A glutamate in a surface loop, with a lysine from a nearby helix for company, puts opposite charges within reach of a single antibody side chain. The pair belongs to our target, a bacterial heme-binding protein, and the binder is an antibody Fv. Nothing here has been tested at the bench: every structure and every change in binding is a model's prediction.

The target sequence: MKTKQVITLDDAKRVAAAARAEAAGNHWDVVIAIVDEGGHLKYFEREDAMIGSIEVAIAKAKSALLFRRPSKLWEDKVVAGNSGCLSMPGVLATEGGLPLIIGDDVVGAIGVSGVKSSEDGQVAAAGAKAL

The starting antibody: VH: QVQLQQSGPGLVKPSGTLSLTCAVSGAKIFPGSYYSWVRQSPGRGLEWIGGITIDFDTYYSPSLKSRVTMSVDQPKNQFSLHLTSVTAADTAVYYCARHLQYESYWGQGTLVTVSS VL: DIQLTQSPSSLSVSVGDRVTITCRASQAIDKYLAWYQQKPGKAPKLLLYAASLLQSGVPSRFSGSGSGTDFTLTISSLQPEDFATYYCQHIDTLKFFGGGTKVEIK

In silico complex, binder last:
Amino acid sequence: MKTKQVITLDDAKRVAAAARAEAAGNHWDVVIAIVDEGGHLKYFEREDAMIGSIEVAIAKAKSALLFRRPSKLWEDKVVAGNSGCLSMPGVLATEGGLPLIIGDDVVGAIGVSGVKSSEDGQVAAAGAKAL
Amino acid sequence: QVQLQQSGPGLVKPSGTLSLTCAVSGAKIFPGSYYSWVRQSPGRGLEWIGGITIDFDTYYSPSLKSRVTMSVDQPKNQFSLHLTSVTAADTAVYYCARHLQYESYWGQGTLVTVSS
Amino acid sequence: DIQLTQSPSSLSVSVGDRVTITCRASQAIDKYLAWYQQKPGKAPKLLLYAASLLQSGVPSRFSGSGSGTDFTLTISSLQPEDFATYYCQHIDTLKFFGGGTKVEIK
Repeated sequence: MKTKQVITLDDAKRVAAAARAEAAGNHWDVVIAIVDEGGHLKYFEREDAMIGSIEVAIAKAKSALLFRRPSKLWEDKVVAGNSGCLSMPGVLATEGGLPLIIGDDVVGAIGVSGVKSSEDGQVAAAGAKAL
Repeated sequence: QVQLQQSGPGLVKPSGTLSLTCAVSGAKIFPGSYYSWVRQSPGRGLEWIGGITIDFDTYYSPSLKSRVTMSVDQPKNQFSLHLTSVTAADTAVYYCARHLQYESYWGQGTLVTVSS
Repeated sequence: DIQLTQSPSSLSVSVGDRVTITCRASQAIDKYLAWYQQKPGKAPKLLLYAASLLQSGVPSRFSGSGSGTDFTLTISSLQPEDFATYYCQHIDTLKFFGGGTKVEIK
């Protein structure tokens, strides 16, 4: 059997606090979702973001975990005309999902939704940097 | 810590092929990373040559697309640049880079001179 | 293809000056722009990404703004170590650089 690192609730809170600070500093209302190494919700917060952003933020986090890459990578393929990725289970082709990485291990993922996808990505990046 | 080490010849004959390799240490090549080559002719600005992902999606500068090939060697944890049919205009310092969305890591630079 | 036009191409300035460098995209690119600093003989150093997000370890005198087509890098009070060439870069599948802005001692 192999061992691996997993994020704790305290890790998720630290990541979320940094993401929240970035959003608050820009006066953006967002949903912040963090999933564990199995893709299950570890942390969720929403202030005044629209309710449609709830499932989108979670799906962005799950997509980043499943494919070990930013959800923006799929958005880029669609913009370039390669829409086949939209048929793959678990893809969410909109920026705002980032893997949480320690060394070479993806230990979880963050997903952000509520403003423009580029701004969602900015918030997610601020959170991921705090891991 | 992540480091990029460049290797390859500093002198190439006209009409020849420029070949450079960038070895990555401190991290494995994986899907979330983007690998690129950038050059800078003497006294000039930065020019993006192209990039490659581990899924082998390649993106090349349109002005160089017909002459450039990039590849990844996962077992060696390396990525490479090949530029064919070189002329004096290809004389430059060549940089390799590894990008995450919010971070970048750069090689030391290699001066390649195209001369007979 | 997206083209980035930097202005000015060079600046002669003094320590303590406020420096403003502009980058204009040929079509809208949202916030997908990075700023780099390069000193002679060195690789470029990432200063800002997503138009305005400071990289770790970059002094707070550096700031960036803009969205769409017009972007600005500002150095609020120039320090001696800030004499360098600055590049904007579009961050998309094609990652073109602007022409650069050389910041020199007056």

Antibody residues carry H: for the heavy chain or L: for the light chain, and are numbered sequentially along each. Target residues have no prefix. Each variant is compared with the parent sequence, meaning the best design up to that point.

At the start, L:Y32 meets that charged pair, E95 and K72, while L:L53 and H:Y102 lie against the target helix running from S118 to K129. Two heavy-chain aspartates, H:D55 and H:D57, form salt bridges with R69 and K77.

## Arginine at L:32

Which word fits the predicted binding of L:Y32R, stronger or weaker? Neither: it is about equal, and the parent sequence stays.

In CDR-L1, L:Y32 rests against K72 and S118 and hydrogen bonds to E95. Arginine keeps that packing, forms salt bridges with E75 and E95, and hydrogen bonds to S117. Elsewhere, L:A50 and L:S52 engage Q122, and L:D92 pairs with K72. But the arginine also brings positive charge close to K72, which may cancel the gains.

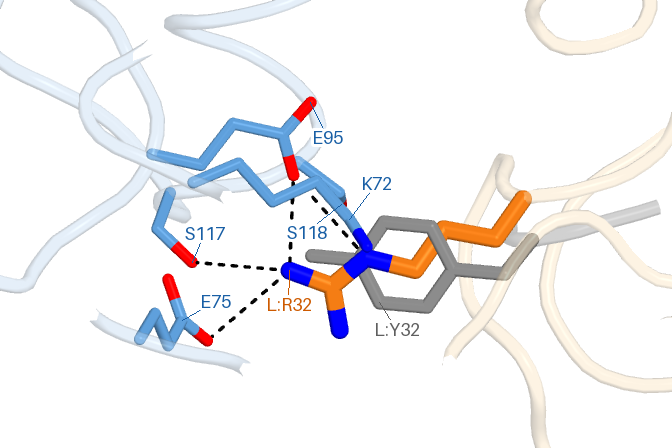
L:Y32R beside K72, E75, E95, S117 and S118, with the old side chain in gray, the new one in orange and target residues in blue. In every panel, a dashed line is a polar contact in that particular model; the text follows the consensus of the predictions, so the two can differ.

## Tyrosine at H:55

What's the verdict on H:D55Y? Unfavourable, with weaker binding predicted.

The CDR-H2 aspartate forms a salt bridge with R69 in a target loop. Tyrosine gives up the negative charge and finds no lasting contact in exchange, which probably accounts for the loss.

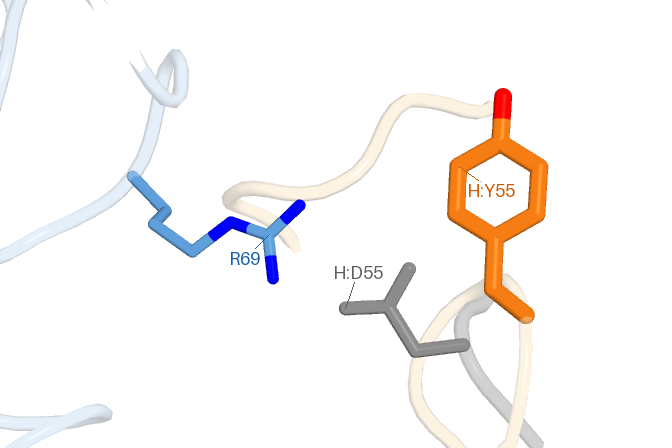
H:D55Y and the target's R69.

## Threonine at L:32

If we make L:Y32T, do we expect a stronger or weaker binder? A much weaker one.

The model can no longer place the antibody with confidence, so there are no new contacts to read. Threonine is short and branches near the backbone, and it seems unlikely to span the distance to K72, E95 and S118 as tyrosine does.

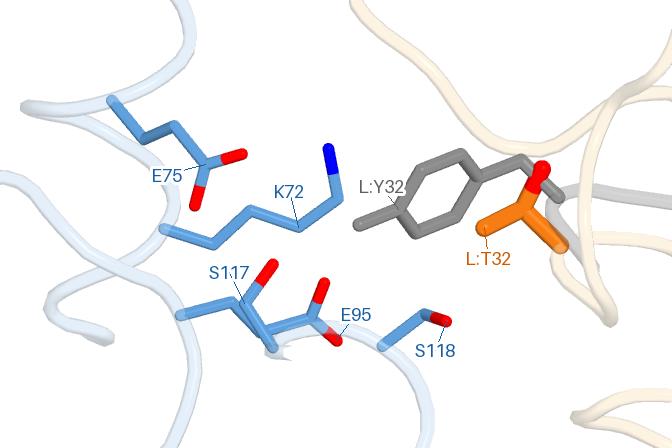
L:Y32T with K72, E95 and S118.

## Asparagine at L:32

Suppose the parent sequence acquires L:Y32N: which way does predicted binding move? Downward.

Asparagine can donate a hydrogen bond, but it only grazes K72 and E95. New contacts appear nearby, from L:K31 to E119, L:S52 to Q122 and L:L53 to A125, without making up the difference. Polarity alone appears insufficient when the side chain falls short.

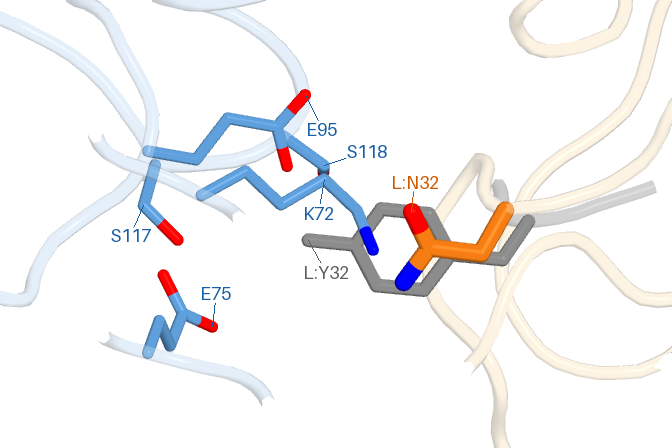
L:Y32N with K72, E95 and S118.

## Aspartate at L:32

Is L:Y32D predicted to bind more strongly or more weakly? More weakly.

Aspartate forms a salt bridge with K72, but places a negative charge near E95, where tyrosine offers a hydrogen bond. L:D30 loses its hydrogen bond to S118, although the L:K31 backbone gains one and L:A50 and L:S52 reach Q122. Either charge at this position meets both a partner and a rival, and aspartate may fare worse than arginine because it also lacks length.

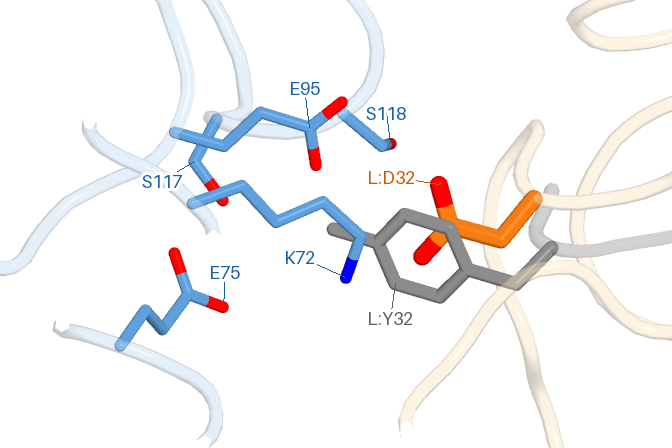
L:Y32D with K72, E75 and E95.

## Aspartate at L:56

How does the model judge L:S56D? As neutral, with binding essentially unchanged.

This CDR-L2 serine just brushes K129, and aspartate turns the encounter into a salt bridge. Charge pairs at the edge of an interface often earn little because water already accommodates both partners, and that may be the case here. The parent sequence keeps its serine.

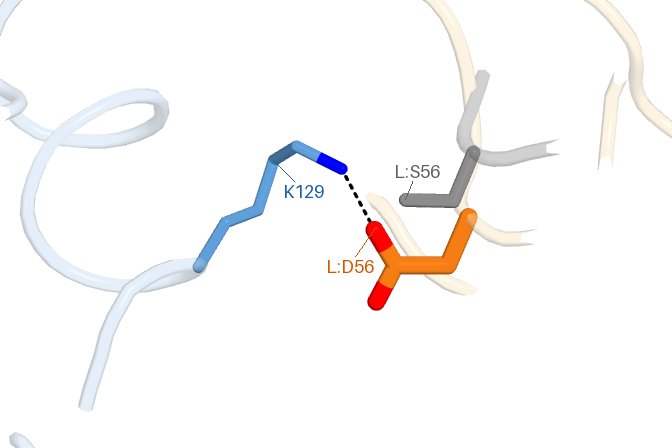
L:S56D and the target's K129.

## Proline at H:32

Would H:G32P make a stronger or weaker binder? Weaker, by prediction.

The CDR-H1 glycine sits in light contact with R68, R69 and P70, whereas proline settles against I101 and V106. H:F30 and H:P31 now engage R68 and H:R98 pairs with D104, but H:K28 stops packing against D104 and H:Q101 leaves L98. Proline restricts the backbone far more than glycine, so it may force a loop shape that suits the site less well overall.

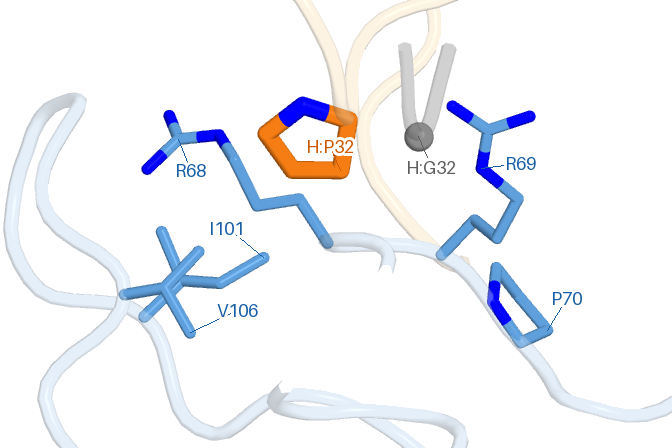
H:G32P with R68, R69, P70, I101 and V106.

## Tyrosine at L:53

With L:L53Y in the parent sequence, where is binding expected to go? Down.

The CDR-L2 leucine lies against Q122 on the target helix. With tyrosine there, the model finds no reliable arrangement of the complex. A longer, rigid ring may fit poorly in that spot, though there are no contacts to confirm it.

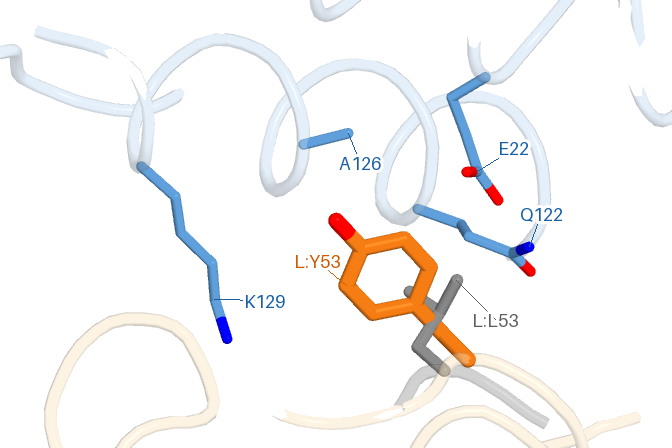
L:L53Y near E22, Q122, A126 and K129.

## Lysine at L:49

Stronger or weaker for L:Y49K? The prediction is weaker.

Neither tyrosine nor lysine at this framework position holds a steady contact with the target, and the visible change is that L:L53 gains packing against A125 and A126. The contacts don't explain this loss. The tyrosine may help support the neighbouring binding loops.

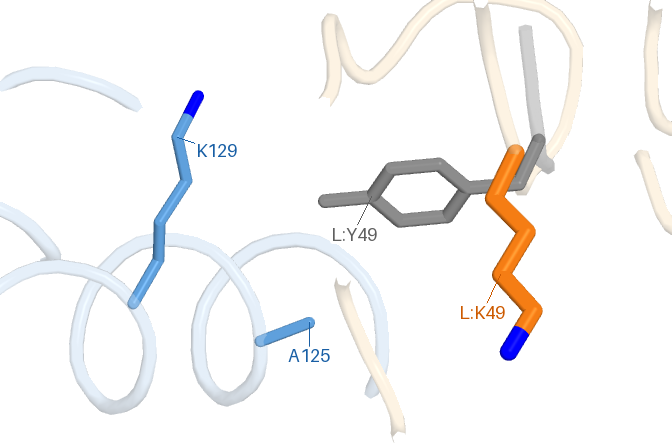
L:Y49K near A125 and K129.

## Aspartate at L:52

What's the call on L:S52D? Unfavourable: modelled binding weakens.

The CDR-L2 serine only skims Q122. Aspartate hydrogen bonds to it, as does L:K31, and L:L53 gains contact with A125 and A126. However, the new carboxylate lies close to E22, and that repulsion plausibly outweighs the added contacts.

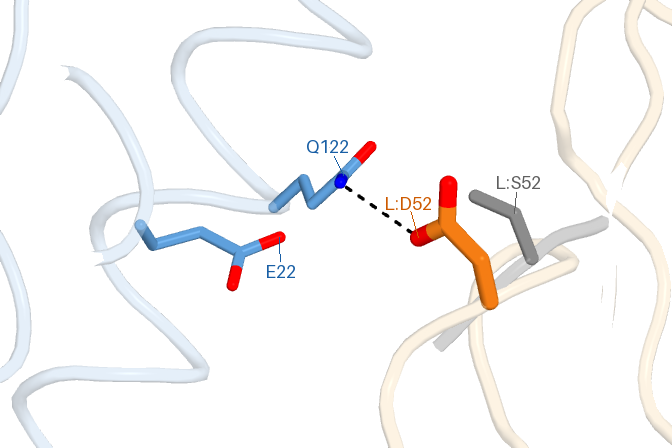
L:S52D with E22 and Q122.

## Leucine at L:32

If L:Y32L is made, should we expect a stronger or weaker binder? Far weaker.

Leucine offers hydrophobic bulk but cannot replace tyrosine's hydrogen bond to E95, and the modelled complex becomes uncertain. Tyrosine and arginine, the residues that do best here, share a long reach and a hydrogen-bond donor at the tip. Threonine, asparagine, aspartate and leucine each lack one or both, suggesting that the position needs the combination.

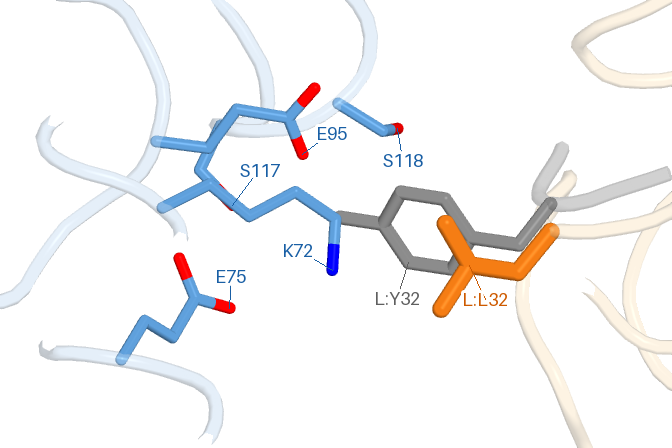
L:Y32L with K72, E95 and S118.

## Glutamate at L:93

Imagine the parent sequence with L:T93E: which direction does computed binding take? Sharply downward.

In CDR-L3, L:T93 rests against D76, and its neighbour L:D92 is already close to that same acid. The glutamate variant yields no trustworthy binding geometry. Adding more negative charge to this acidic cluster is the likely problem.

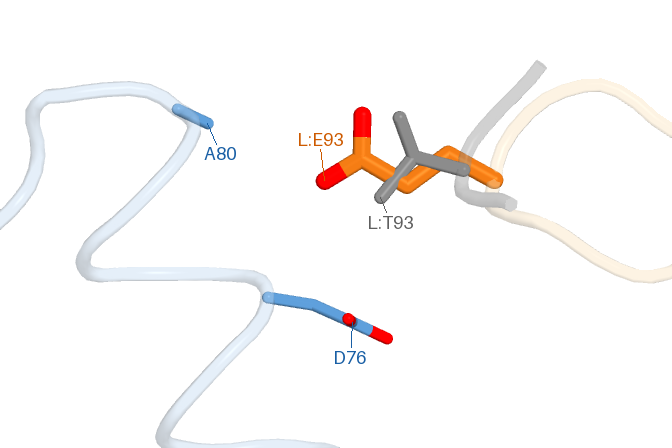
L:T93E near D76 and A80.

## Lysine at L:93

Is stronger or weaker the word for L:T93K? Stronger, the model predicts, and this variant becomes the parent sequence.

Lysine gives up threonine's packing against D76 and makes only glancing contact with A80, while L:L53 gains contact with A126. No salt bridge to D76 appears, so direct contacts explain little. A positive charge may ease the repulsion between L:D92 and D76 from a distance, which would also fit the opposite result with glutamate.

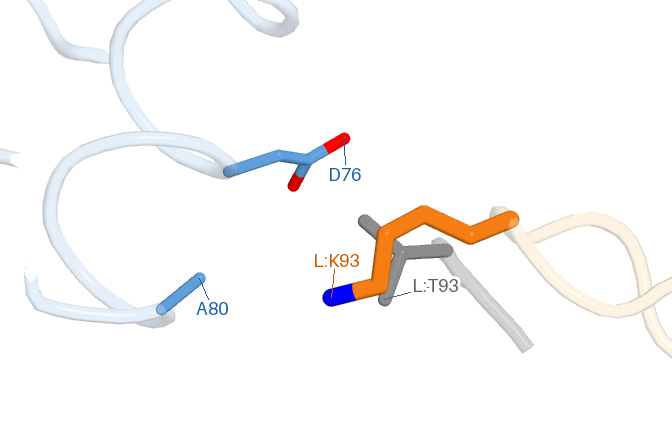
L:T93K near D76 and A80.

## Aspartate at H:101

What's the verdict on H:Q101D? Very unfavourable, with much weaker binding predicted.

In the current parent sequence, this CDR-H3 glutamine hydrogen bonds to the backbone of P99, on a target strand. With aspartate, the model cannot settle on how the antibody binds. Aspartate is shorter and cannot donate to a backbone carbonyl, so it probably loses that bond while bringing charge to a nonpolar patch around L98 and I101.

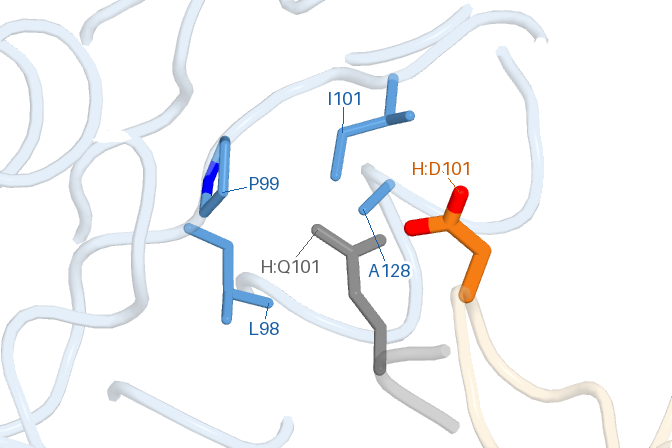
H:Q101D, laid onto the earlier design's pose, with L98, P99, I101 and A128.

## Asparagine at L:31

Would you call L:K31N a stronger or weaker binder? It is predicted to be stronger, and the substitution joins L:T93K in the parent sequence.

The CDR-L1 lysine simply leans on Q122. Asparagine hydrogen bonds to Q122 and to the backbone of S118, and packs against S118 too. L:D30 trades its own hydrogen bond to S118 for packing, and L:A50 comes against Q122. A compact amide, able to both donate and accept, seems to suit the start of this helix better than a long, flexible lysine.

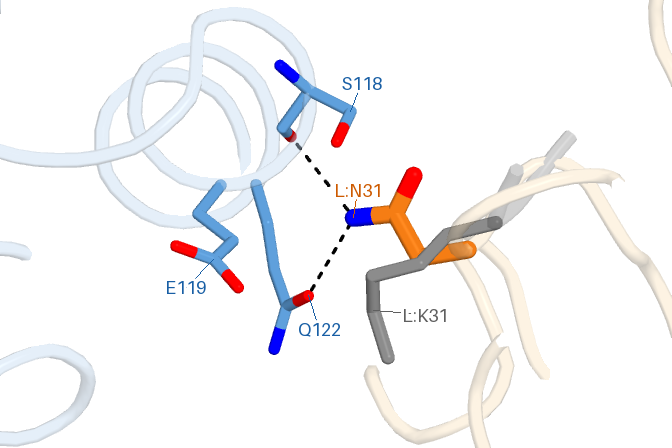
L:K31N with S118, E119 and Q122.

## Tyrosine at L:50

If the parent sequence takes on L:A50Y, which way does predicted binding move? Upward, and the substitution is kept.

The CDR-L2 alanine touches only Q122. Tyrosine lays its ring along G121, Q122 and A125 and hydrogen bonds to E95, against which L:Y32 now also packs. Glycine and alanine leave room on a helix face, and filling it while reaching E95 appears to be worth more than what L:D30 loses: a salt bridge with K116 and packing against S118.

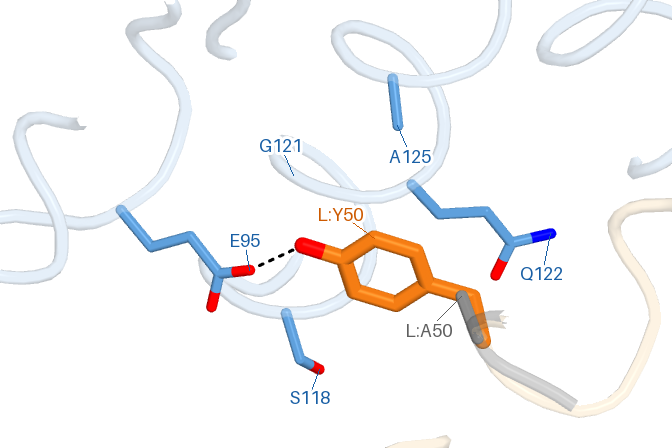
L:A50Y with E95, G121, Q122 and A125.

## What this target wants

The best design overall is L:K31N+L:A50Y+L:T93K, predicted to bind far better than the starting antibody and with a confidently modelled interface.

Its sequence: VH: QVQLQQSGPGLVKPSGTLSLTCAVSGAKIFPGSYYSWVRQSPGRGLEWIGGITIDFDTYYSPSLKSRVTMSVDQPKNQFSLHLTSVTAADTAVYYCARHLQYESYWGQGTLVTVSS VL: DIQLTQSPSSLSVSVGDRVTITCRASQAIDNYLAWYQQKPGKAPKLLLYYASLLQSGVPSRFSGSGSGTDFTLTISSLQPEDFATYYCQHIDKLKFFGGGTKVEIK

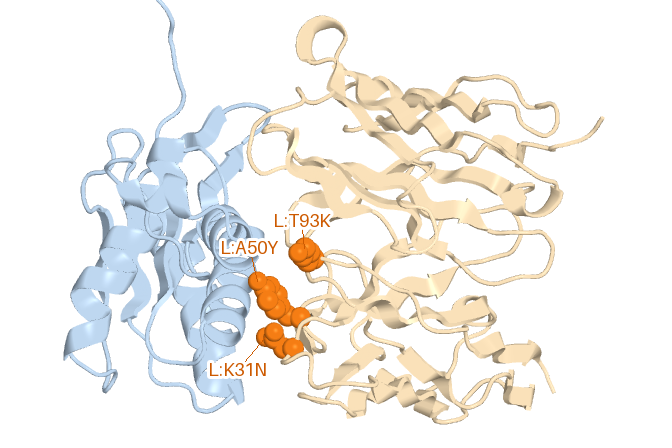
The whole final complex, with the target in pale blue, the antibody in pale orange and the side chains that differ from the start as orange spheres.

The predictions favour long side chains that donate hydrogen bonds to E95, supplied here by L:Y32 and L:Y50. Along the adjoining helix, they favour neutral polar groups at S118 and Q122, from L:N31 and L:S52, and close packing over G121, A125, A126 and A128, shared among L:Y50, L:L53 and H:Y102. The L:L54 backbone adds a hydrogen bond to K129.

On the heavy chain, the predictions favour an acid at H:55, which ends up bridging R69 and K77, along with a flexible glycine at H:32 and glutamine over aspartate at H:101. H:D57 pairs with K77 and H:K28 holds D104, though these, like H:Y102, are never varied. Near D76, the preference is for a positive side chain at L:93.

The changes to avoid, by these predictions, are short or purely hydrophobic residues at L:32, new acids near E22, D76 or the P99 strand, tyrosine at L:53, and lysine in place of the framework's L:Y49. Extra salt bridges alone bring no predicted gain at L:32 or L:56, so a new contact is best judged together with the charges and shapes around it.